Target, an MmcQ/YjbR family DNA-binding protein from Porphyromonadaceae: MDLETLRSYSLSLPHATEEMPFGEDILVCKVAGKIFIVIWLGEGEPSISLKCDPDYAEELRDRYEGIQPGYHLNKRHWNSVYVDQLPDPLVTKLIRHSWNRVIAGLSRRRRMELQLEPLPE

Starting binder, a nanobody (VHH): DVQLVESGGGSVQAGGSLRLSCAASGRTSSIIAMAWFRQAPGKEREFVVAISWDGGFTSYADSVKGRFTISVDNAKDTVYLQMNSLKPEDTAVYYCAAFVIYAETDSYPNYWGLGTQVTVSS

The two are predicted to dock like this:
């Protein structure tokens, strides 16, 4: 899955916005002010960082070499996903999972105000 | 919070080399990437290079590719910039920056050092 498709898909999710906080080669997408995807571009193998349920993250890392622990103390909640090593349907499913994890962490009031419902994974 | 301290700046003749260091302290476990920016007198600050904290991703501005090399030493929480084949147009104050994600607050502040002067004479 190429960069343009990753970006376009991430922005198609409800209330998704994007920004480049740190040069042109790091793109973040947010929902309700919270990051659900970091897209790493530049030299090297393309990768994304996604939020994930800790038990599911461990299962994914055991099953796929292209899914590794995220950076530092965020290892329980974030995976590094090497998108060229994985089927596109799995990548988009994991993006939806990350978005769902982020909205699950919002207050009930905030979810109701924005009319946010979990996406089918 | 994260604090960044640059060192290694100085004066060299064109064709020379310098090695900059940026030491990080504080909540360094929340850093996901480090970068160098530079600002010459009368110009806007410009991107030079970035590296992921694990060292697996790098990105170089076209003007420095092949001459500059970034690396990270996680044991010392320090990033290095090896600058070779220096040119007068590389003269600038070089700033270290950190991209941080605090998972508990879902915030991502950027932190900046105070900068180190690099001067390249022709």
């Amino acid at each position: 899955m190429d960069l343009e498709t990753l970006r376009s898909y991430s922005l198609s999710l409800p209330h998704a916005t994007e920004e480049m906080p740190f040069g042109e080669d790091i793109l973040v997408c947010k929902v309700a002010g919270k990051i659900f995807i970091v897209i790493w571009l530049g030299e090297g193998e393309p990768s994304i960082s996604l939020k994930c349920d800790p038990d599911y993250a461990e299962e994914l890392r055991d099953r796929y070499e292209g899914i590794q622990p995220g950076y530092h103390l965020n290892k329980r909640h974030w995976n590094s996903v090497y998108v060229d090593q994985l089927p596109d349907p799995l990548v988009t499913k994991l993006i939806r999972h990350s978005w769902n994890r982020v909205i699950a962490g919002l207050s009930r009031r905030r979810r109701m105000e924005l009319q946010l419902e979990p996406l089918p994974e | 919070d994260v604090q960044l301290v640059e060192s290694g700046g100085g004066s060299v003749q064109a064709g020379g080399s310098l090695r900059l260091s940026c030491a990080a302290s504080g909540r360094t476990s929340s850093i996901i990437a480090m970068a160098w920016f530079r600002q010459a007198p009368g110009k806007e600050r410009e991107f030079v290079v970035a590296i992921s904290w694990d060292g697996g991703f790098t990105s170089y501005a076209d003007s420095v590719k092949g001459r500059f090399t970034i690396s990270v030493d996680n044991a010392k929480d320090t990033v290095y910039l090896q600058m070779n084949s220096l040119k007068p147009e590389d003269t600038a104050v070089y700033y270290c920056a950190a991209f941080v994600i605090y998972a508990e607050t879902d915030s991502y502040p950027n932190y900046w050092g105070l900068g180190t002067q690099v001067t390249v004479s022709s």

The site includes target loop residues P21, F22, D25 and Y71 and strand residues E19, K30, K34, I35, W40 and K51. The binder meets it mainly through its three variable loops, CDR1 to CDR3. Numbering is sequential along each chain, not by an antibody scheme. All structures and effects described here are computed, not measured. Each variant is compared with the parent sequence, the best design up to that point.

## Variant 1: position 101

With I101P in place, the target is predicted to be engaged worse than by the parent sequence. In the parent, CDR3 residue I101 rests against target I35, but the variant cannot be placed reliably. Proline restricts the backbone and removes an amide hydrogen, so it may distort the loop.

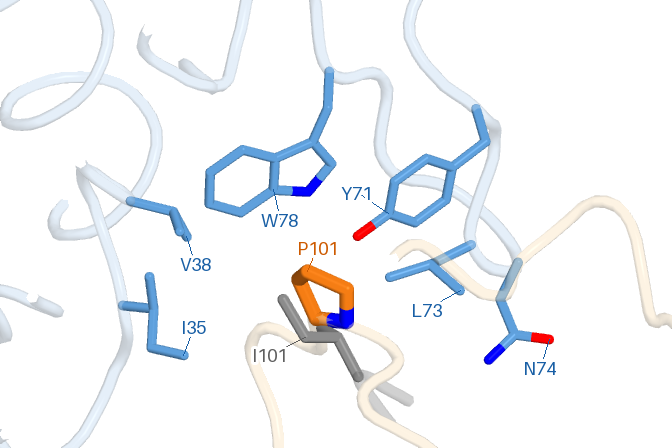
I101P near target I35, L73 and W78, with the old side chain gray, the new one orange and target residues blue. Here and below, any dashes link polar atoms that lie close in one sampled model; the text follows the consensus of the predictions, so the two can differ.

## Variant 2: position 59

Checked in silico, S59L looks like a downgrade. S59 in CDR2 hydrogen-bonds to target D25, and with leucine the binding arrangement becomes uncertain. A larger, wholly nonpolar side chain is probably a poor neighbor for this carboxylate.

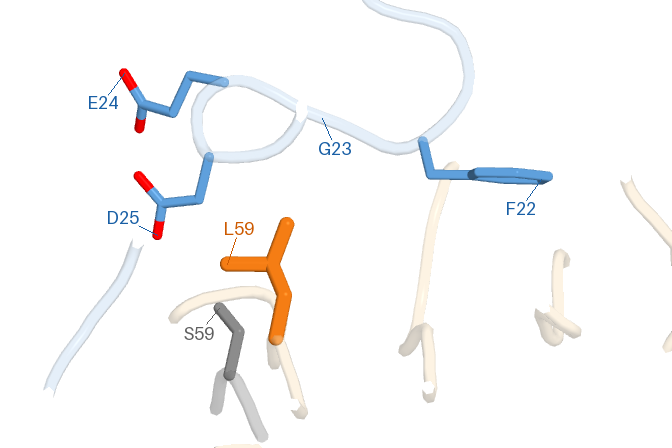
S59L near target G23, E24 and D25.

## Variant 3: position 110

Computationally, the binder carrying N110R binds comparably to the parent sequence. Arginine preserves this CDR3 position's hydrogen bond to the backbone of target P21 and its contact with target F22, which may explain the tolerance. Small contact changes elsewhere have no evident net effect, and the swap is not kept.

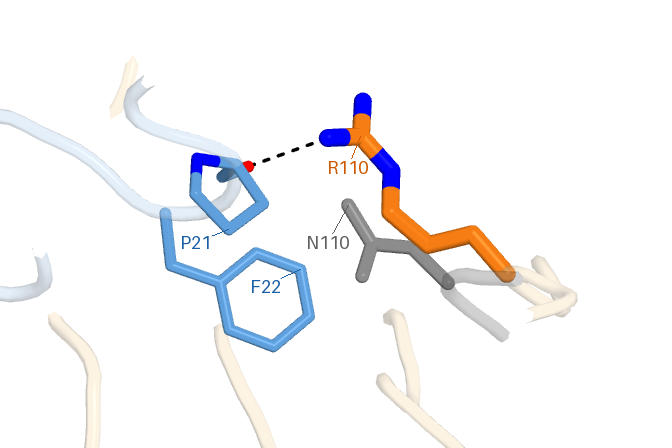
N110R beside target P21 and F22.

## Variant 4: position 106

Under D106G, predicted affinity stays about level. D106 in CDR3 lies against target K34 and forms a salt bridge with target K51, whereas glycine only grazes target K34 and I35. New contacts may compensate: binder T105 makes a backbone hydrogen bond with target K34, and framework residue F47 reaches target F22 and G23. The parent sequence stands.

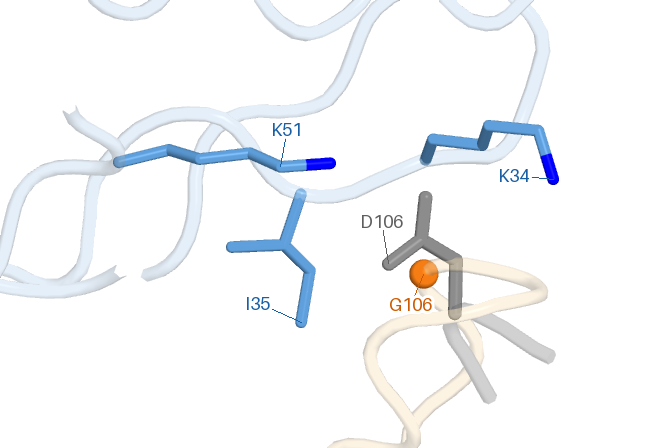
D106G with target K34, I35 and K51.

## Variant 5: positions 31, 33 and 108

Through I31L/A33K/Y108H, the binder is modified in CDR1 and CDR3, and its predicted affinity falls. No dependable complex emerges. In the parent, I31 is peripheral, A33 sits against target F22 and W40, and Y108 hydrogen-bonds to target E19 and K30 while touching target P21 and I35. Lysine could crowd the aromatic rings, and histidine may be too short for tyrosine's bonds, but the effects cannot be separated.

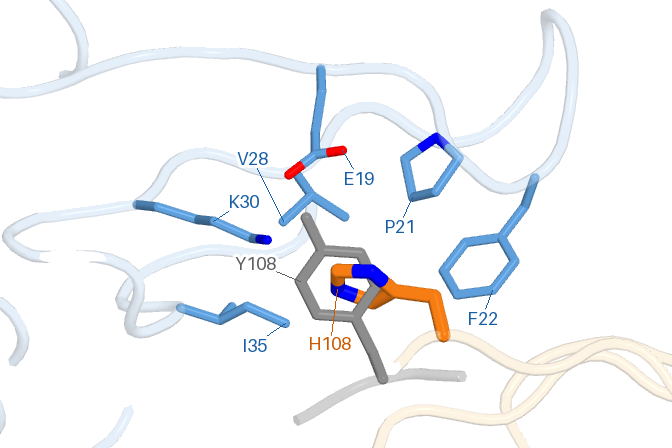
Y108H among target E19, P21, K30 and I35.

## Variant 6: positions 32, 54 and 101

Following I32T/D54G/I101T, the binder is predicted to bind much more weakly, and its placement is unresolved. In the parent, I32 in CDR1 contacts target W40 and Y71, D54 in CDR2 contacts target Y71, and I101 contacts target I35. The threonines offer less nonpolar surface to these hydrophobic partners, and glycine may loosen CDR2. Any of the swaps could contribute.

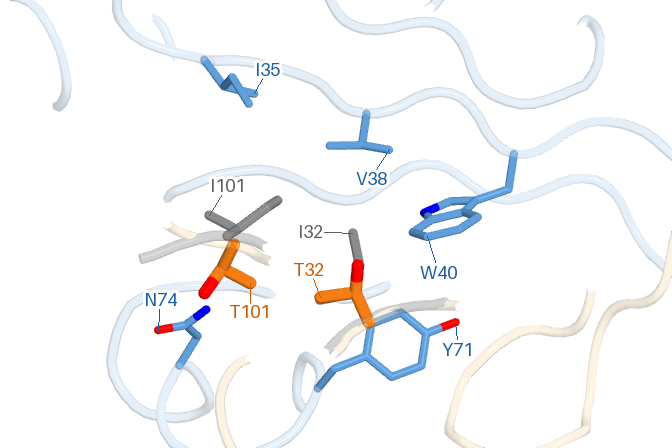
I32T and I101T, overlaid on the parent's pose, near target I35, W40 and Y71.

## Variant 7: position 99

With F99L in place, the modelled binder engages the target far better than the parent sequence does. F99 in CDR3 touches target P21, F22, I26 and V28, while leucine keeps only P21 and F22. The binder shifts, bringing its F47 against target F22 and G23 and its A50 against target F22. Hydrogen bonds from binder T58, Y108 and N110 to target E43, E19 and P21, respectively, are lost.

A plausible reading is that the smaller, still hydrophobic side chain lets the binder settle more closely around target F22. This variant becomes the parent sequence.

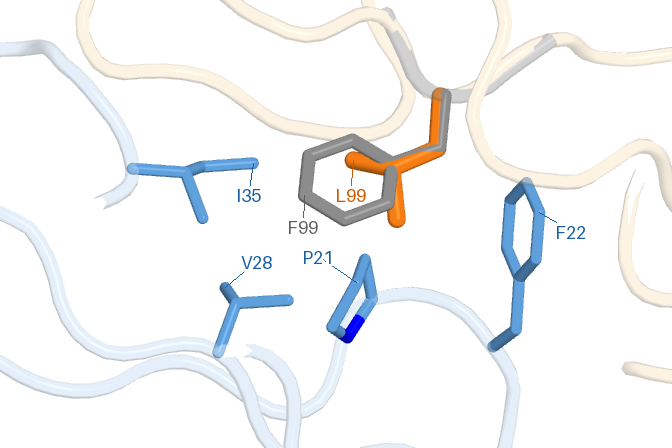
F99L, with the old binder overlaid on the new pose, near target P21, F22 and V28.

## Variant 8: positions 53, 54 and 57

Assessed in silico, W53Y/D54E/F57L in CDR2 looks like a step down. Y53 keeps the contact with target H72, and E54 adds hydrogen bonds to target S80 and the backbone of target Y71. F57 spans target D25, I26, W40 and L41, but leucine reaches only W40. The added bonds do not bring a net gain, and the contacts do not establish which swap is costly.

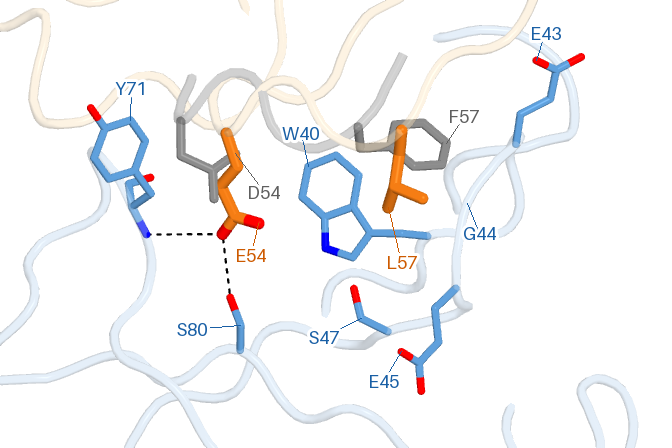
F57L and D54E near target W40, Y71 and S80.

## Variant 9: positions 101, 103 and 109

Computationally, the binder carrying I101L/A103S/P109A in CDR3 compares favorably with the parent sequence. I101 touches target W78 in the parent's pose, whereas leucine reaches target I35, L73 and W78. Position 103 remains marginal, and A109 gives up proline's contact with target F22. Binder D106 gains a backbone hydrogen bond with target I35, and binder T58 regains one with target E43.

Leucine's branching may suit this hydrophobic patch better, though the swaps are not tested separately. All three pass into the new parent sequence.

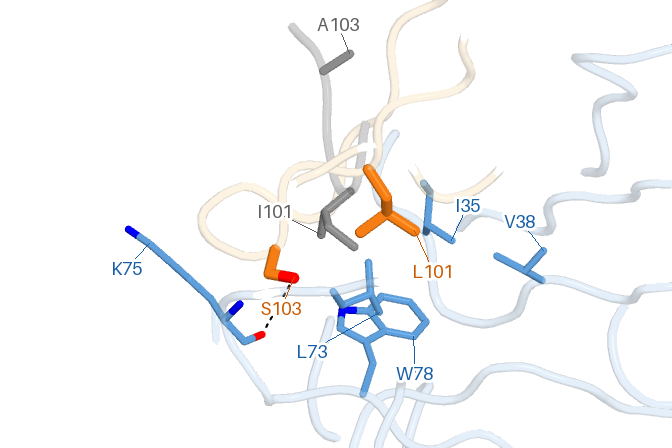
I101L and A103S near target I35, L73 and W78.

## Variant 10: positions 54, 107 and 110

Under D54N/S107P/N110E, predicted affinity drops sharply. N54 makes fuller contact with target Y71, and position 107 stays peripheral, but E110 lacks asparagine's hydrogen bond to the backbone of target P21. Binder D106 also loses close contact with target K34 and K51 and its backbone bond with target I35. The adjacent proline may bend CDR3 out of register, and glutamate normally cannot donate a side-chain hydrogen bond; neither explanation is isolated.

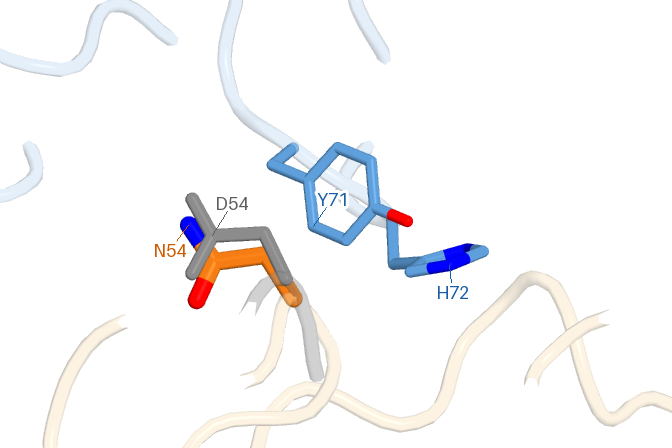
D54N beside target Y71 and H72.

## Variant 11: position 102

The swap Y102D modifies CDR3, and predicted affinity holds roughly steady. Neither residue has a persistent target contact, which probably explains why so different a side chain is tolerated. Binder I32 loses touch with target H72 at no apparent cost. The swap is not carried forward.

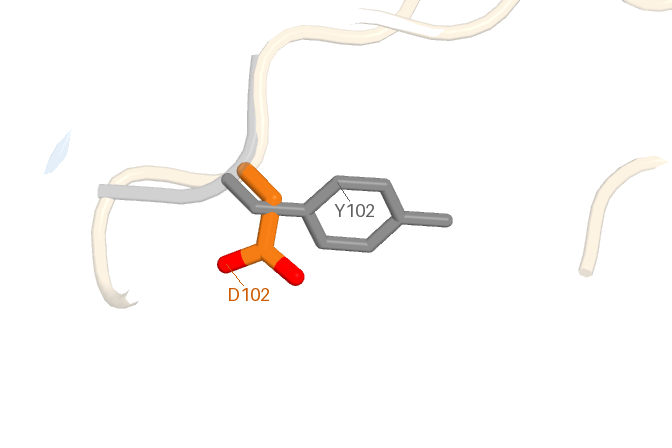
Y102D, with no target residue near enough to be drawn.

## Variant 12: positions 32, 54 and 99

Following I32L/D54Y/L99P, binding is expected to be much weaker, and the model finds no trustworthy arrangement. In the parent, I32 lies against target W40, H72 and L73, D54 brushes target Y71, and L99 covers target P21 and F22. Proline could deform the base of CDR3, while the other swaps alter shape and bulk at the interface. Their shares of the loss are unknown.

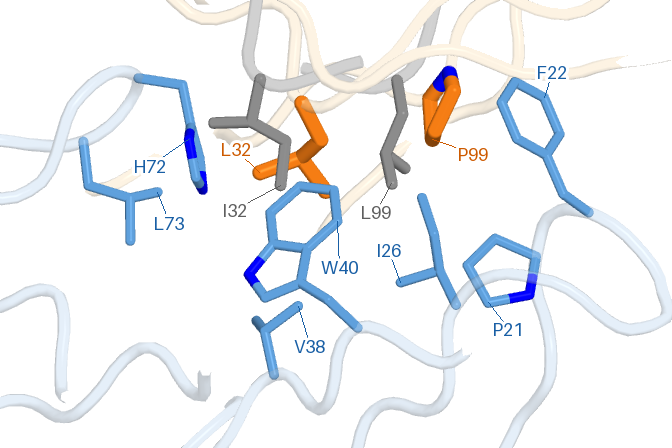
I32L and L99P near target P21, F22, W40 and H72.

## Variant 13: position 100

With V100T in place, predicted engagement is poorer than for the parent sequence. Neither side chain contacts the target consistently, yet binder I32 loses target H72 and binder F47 loses target G23. Direct contacts do not explain the result. Valine may support the shape of CDR3 in a way that the more polar threonine cannot.

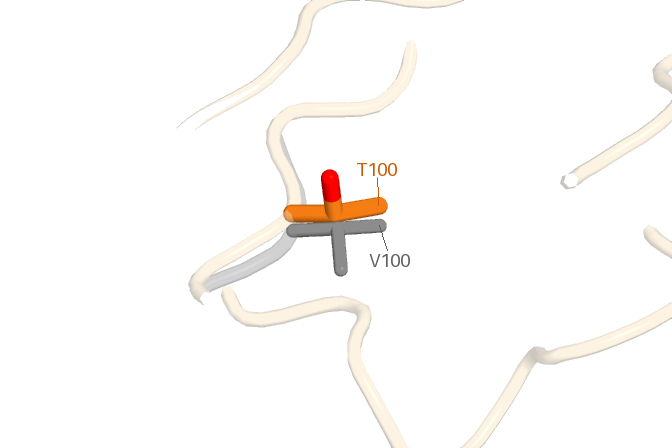
V100T, with no target residue within drawing range.

## Variant 14: positions 54, 58 and 104

Checked in silico, D54L/T58A/E104Y looks like a large downgrade, with no credible docking arrangement. In the parent, D54 only skims target Y71 and E104 has no stable target partner. T58 bonds to target E43 through its backbone, which alanine could also do. These contacts leave the loss unexplained, although the swaps remove negative charge and could alter loop shape.

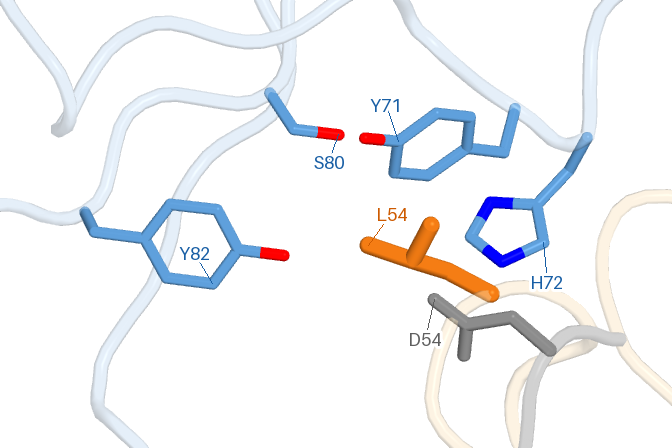
D54L, overlaid on the parent's pose, near target Y71, H72 and S80.

## Variant 15: position 106

Computationally, the binder carrying D106G compares very unfavorably with the present parent sequence. Glycine keeps the backbone hydrogen bond with target I35 but loses the contact with target K34 and the salt bridge with target K51. Binder A33, F47 and Y108 also lose target F22, G23 and K30, respectively. Gains elsewhere, including a salt bridge from binder K65 to target E43, do not make up the difference.

The same swap is roughly neutral in variant 4. The remodelled CDR3 may depend more on aspartate as an anchor, so tolerance in one background need not transfer to another.

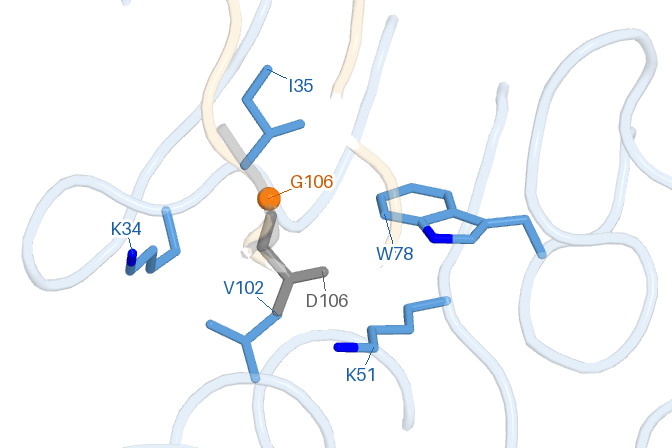
D106G near target K34, I35, K51 and W78.

## Variant 16: positions 57, 59 and 98

Under F57T/S59T/A98G, predicted affinity hardly moves. T57 retains only target G42 from phenylalanine's broad footprint, T59 touches target D25 without serine's hydrogen bond, and position 98 remains at the fringe of target F22. Binder F47 trades target G23 for E24. In this combination, neither the ring at 57 nor the bond at 59 seems essential, suggesting that S59L suffers more from bulk or nonpolar character. The parent sequence is retained.

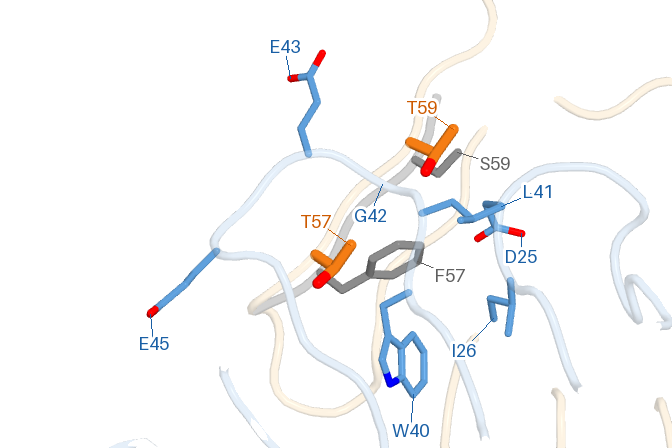
F57T and S59T near target D25, W40 and G42.

## Variant 17: positions 29, 50 and 101

S29T/A50V/L101Q alters each variable loop, and predicted affinity falls steeply. T29 stays peripheral, and V50 presses more fully against target F22 and I26, while binder A33 loses target F22. Q101 keeps target I35 but loses leucine's contacts with target L73 and W78. A polar amide probably suits that patch poorly, and valine may crowd target F22, but the two cannot be disentangled.

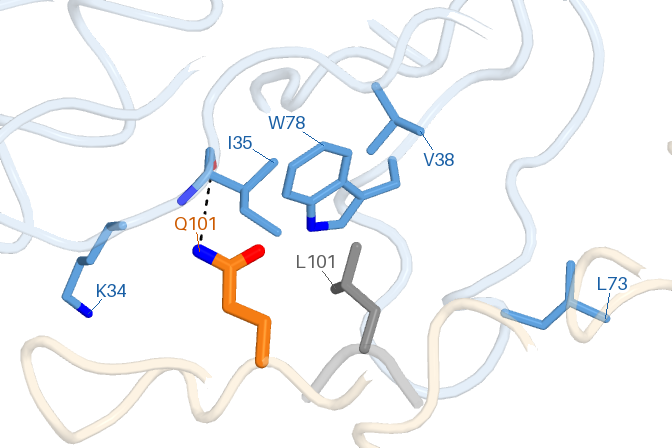
L101Q near target I35, L73 and W78.

## What the predictions favor

The best design is variant 9, which carries F99L/I101L/A103S/P109A and is predicted to bind far better than the starting binder.

Its sequence: DVQLVESGGGSVQAGGSLRLSCAASGRTSSIIAMAWFRQAPGKEREFVVAISWDGGFTSYADSVKGRFTISVDNAKDTVYLQMNSLKPEDTAVYYCAALVLYSETDSYANYWGLGTQVTVSS

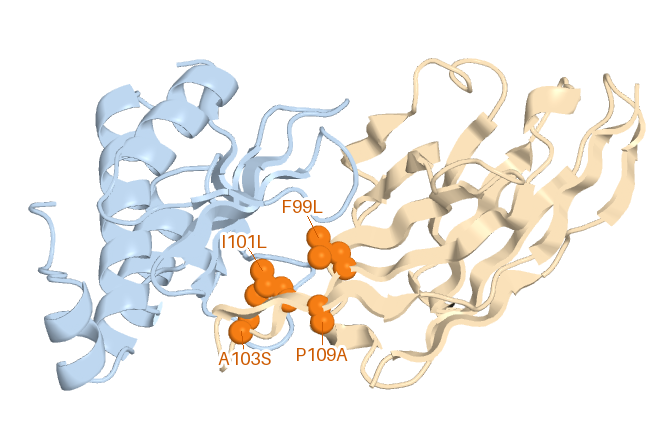
The whole final complex, with the target pale blue, the binder pale orange and side chains that differ from the start as orange spheres.

The predictions favor a close hydrophobic fit around target F22, supplied by binder A33, A35, F37, F47, A97 and L99. Leucine in place of phenylalanine at 99 is the clearest single gain. A second nonpolar patch, target I35, L73 and W78, appears to suit leucine at binder position 101, with binder I32 covering target W40, H72 and L73.

Among polar contacts, the final design favors aspartate at 106, facing target K34 and K51. It also retains Y108, hydrogen-bonded to target E19, and N110, bonded to the backbone of target P21. A small polar residue suits position 59 beside target D25, and valine is preferred to threonine at 100 despite lacking a steady contact. Positions 57 and 102 appear more permissive.

The predictions argue against proline at 101, leucine at 59 and, in the final background, glycine at 106. Polar residues at 101, proline at 99 or 107, and replacements of D54 occur only in combinations predicted to bind worse, so they warrant caution without being individually implicated.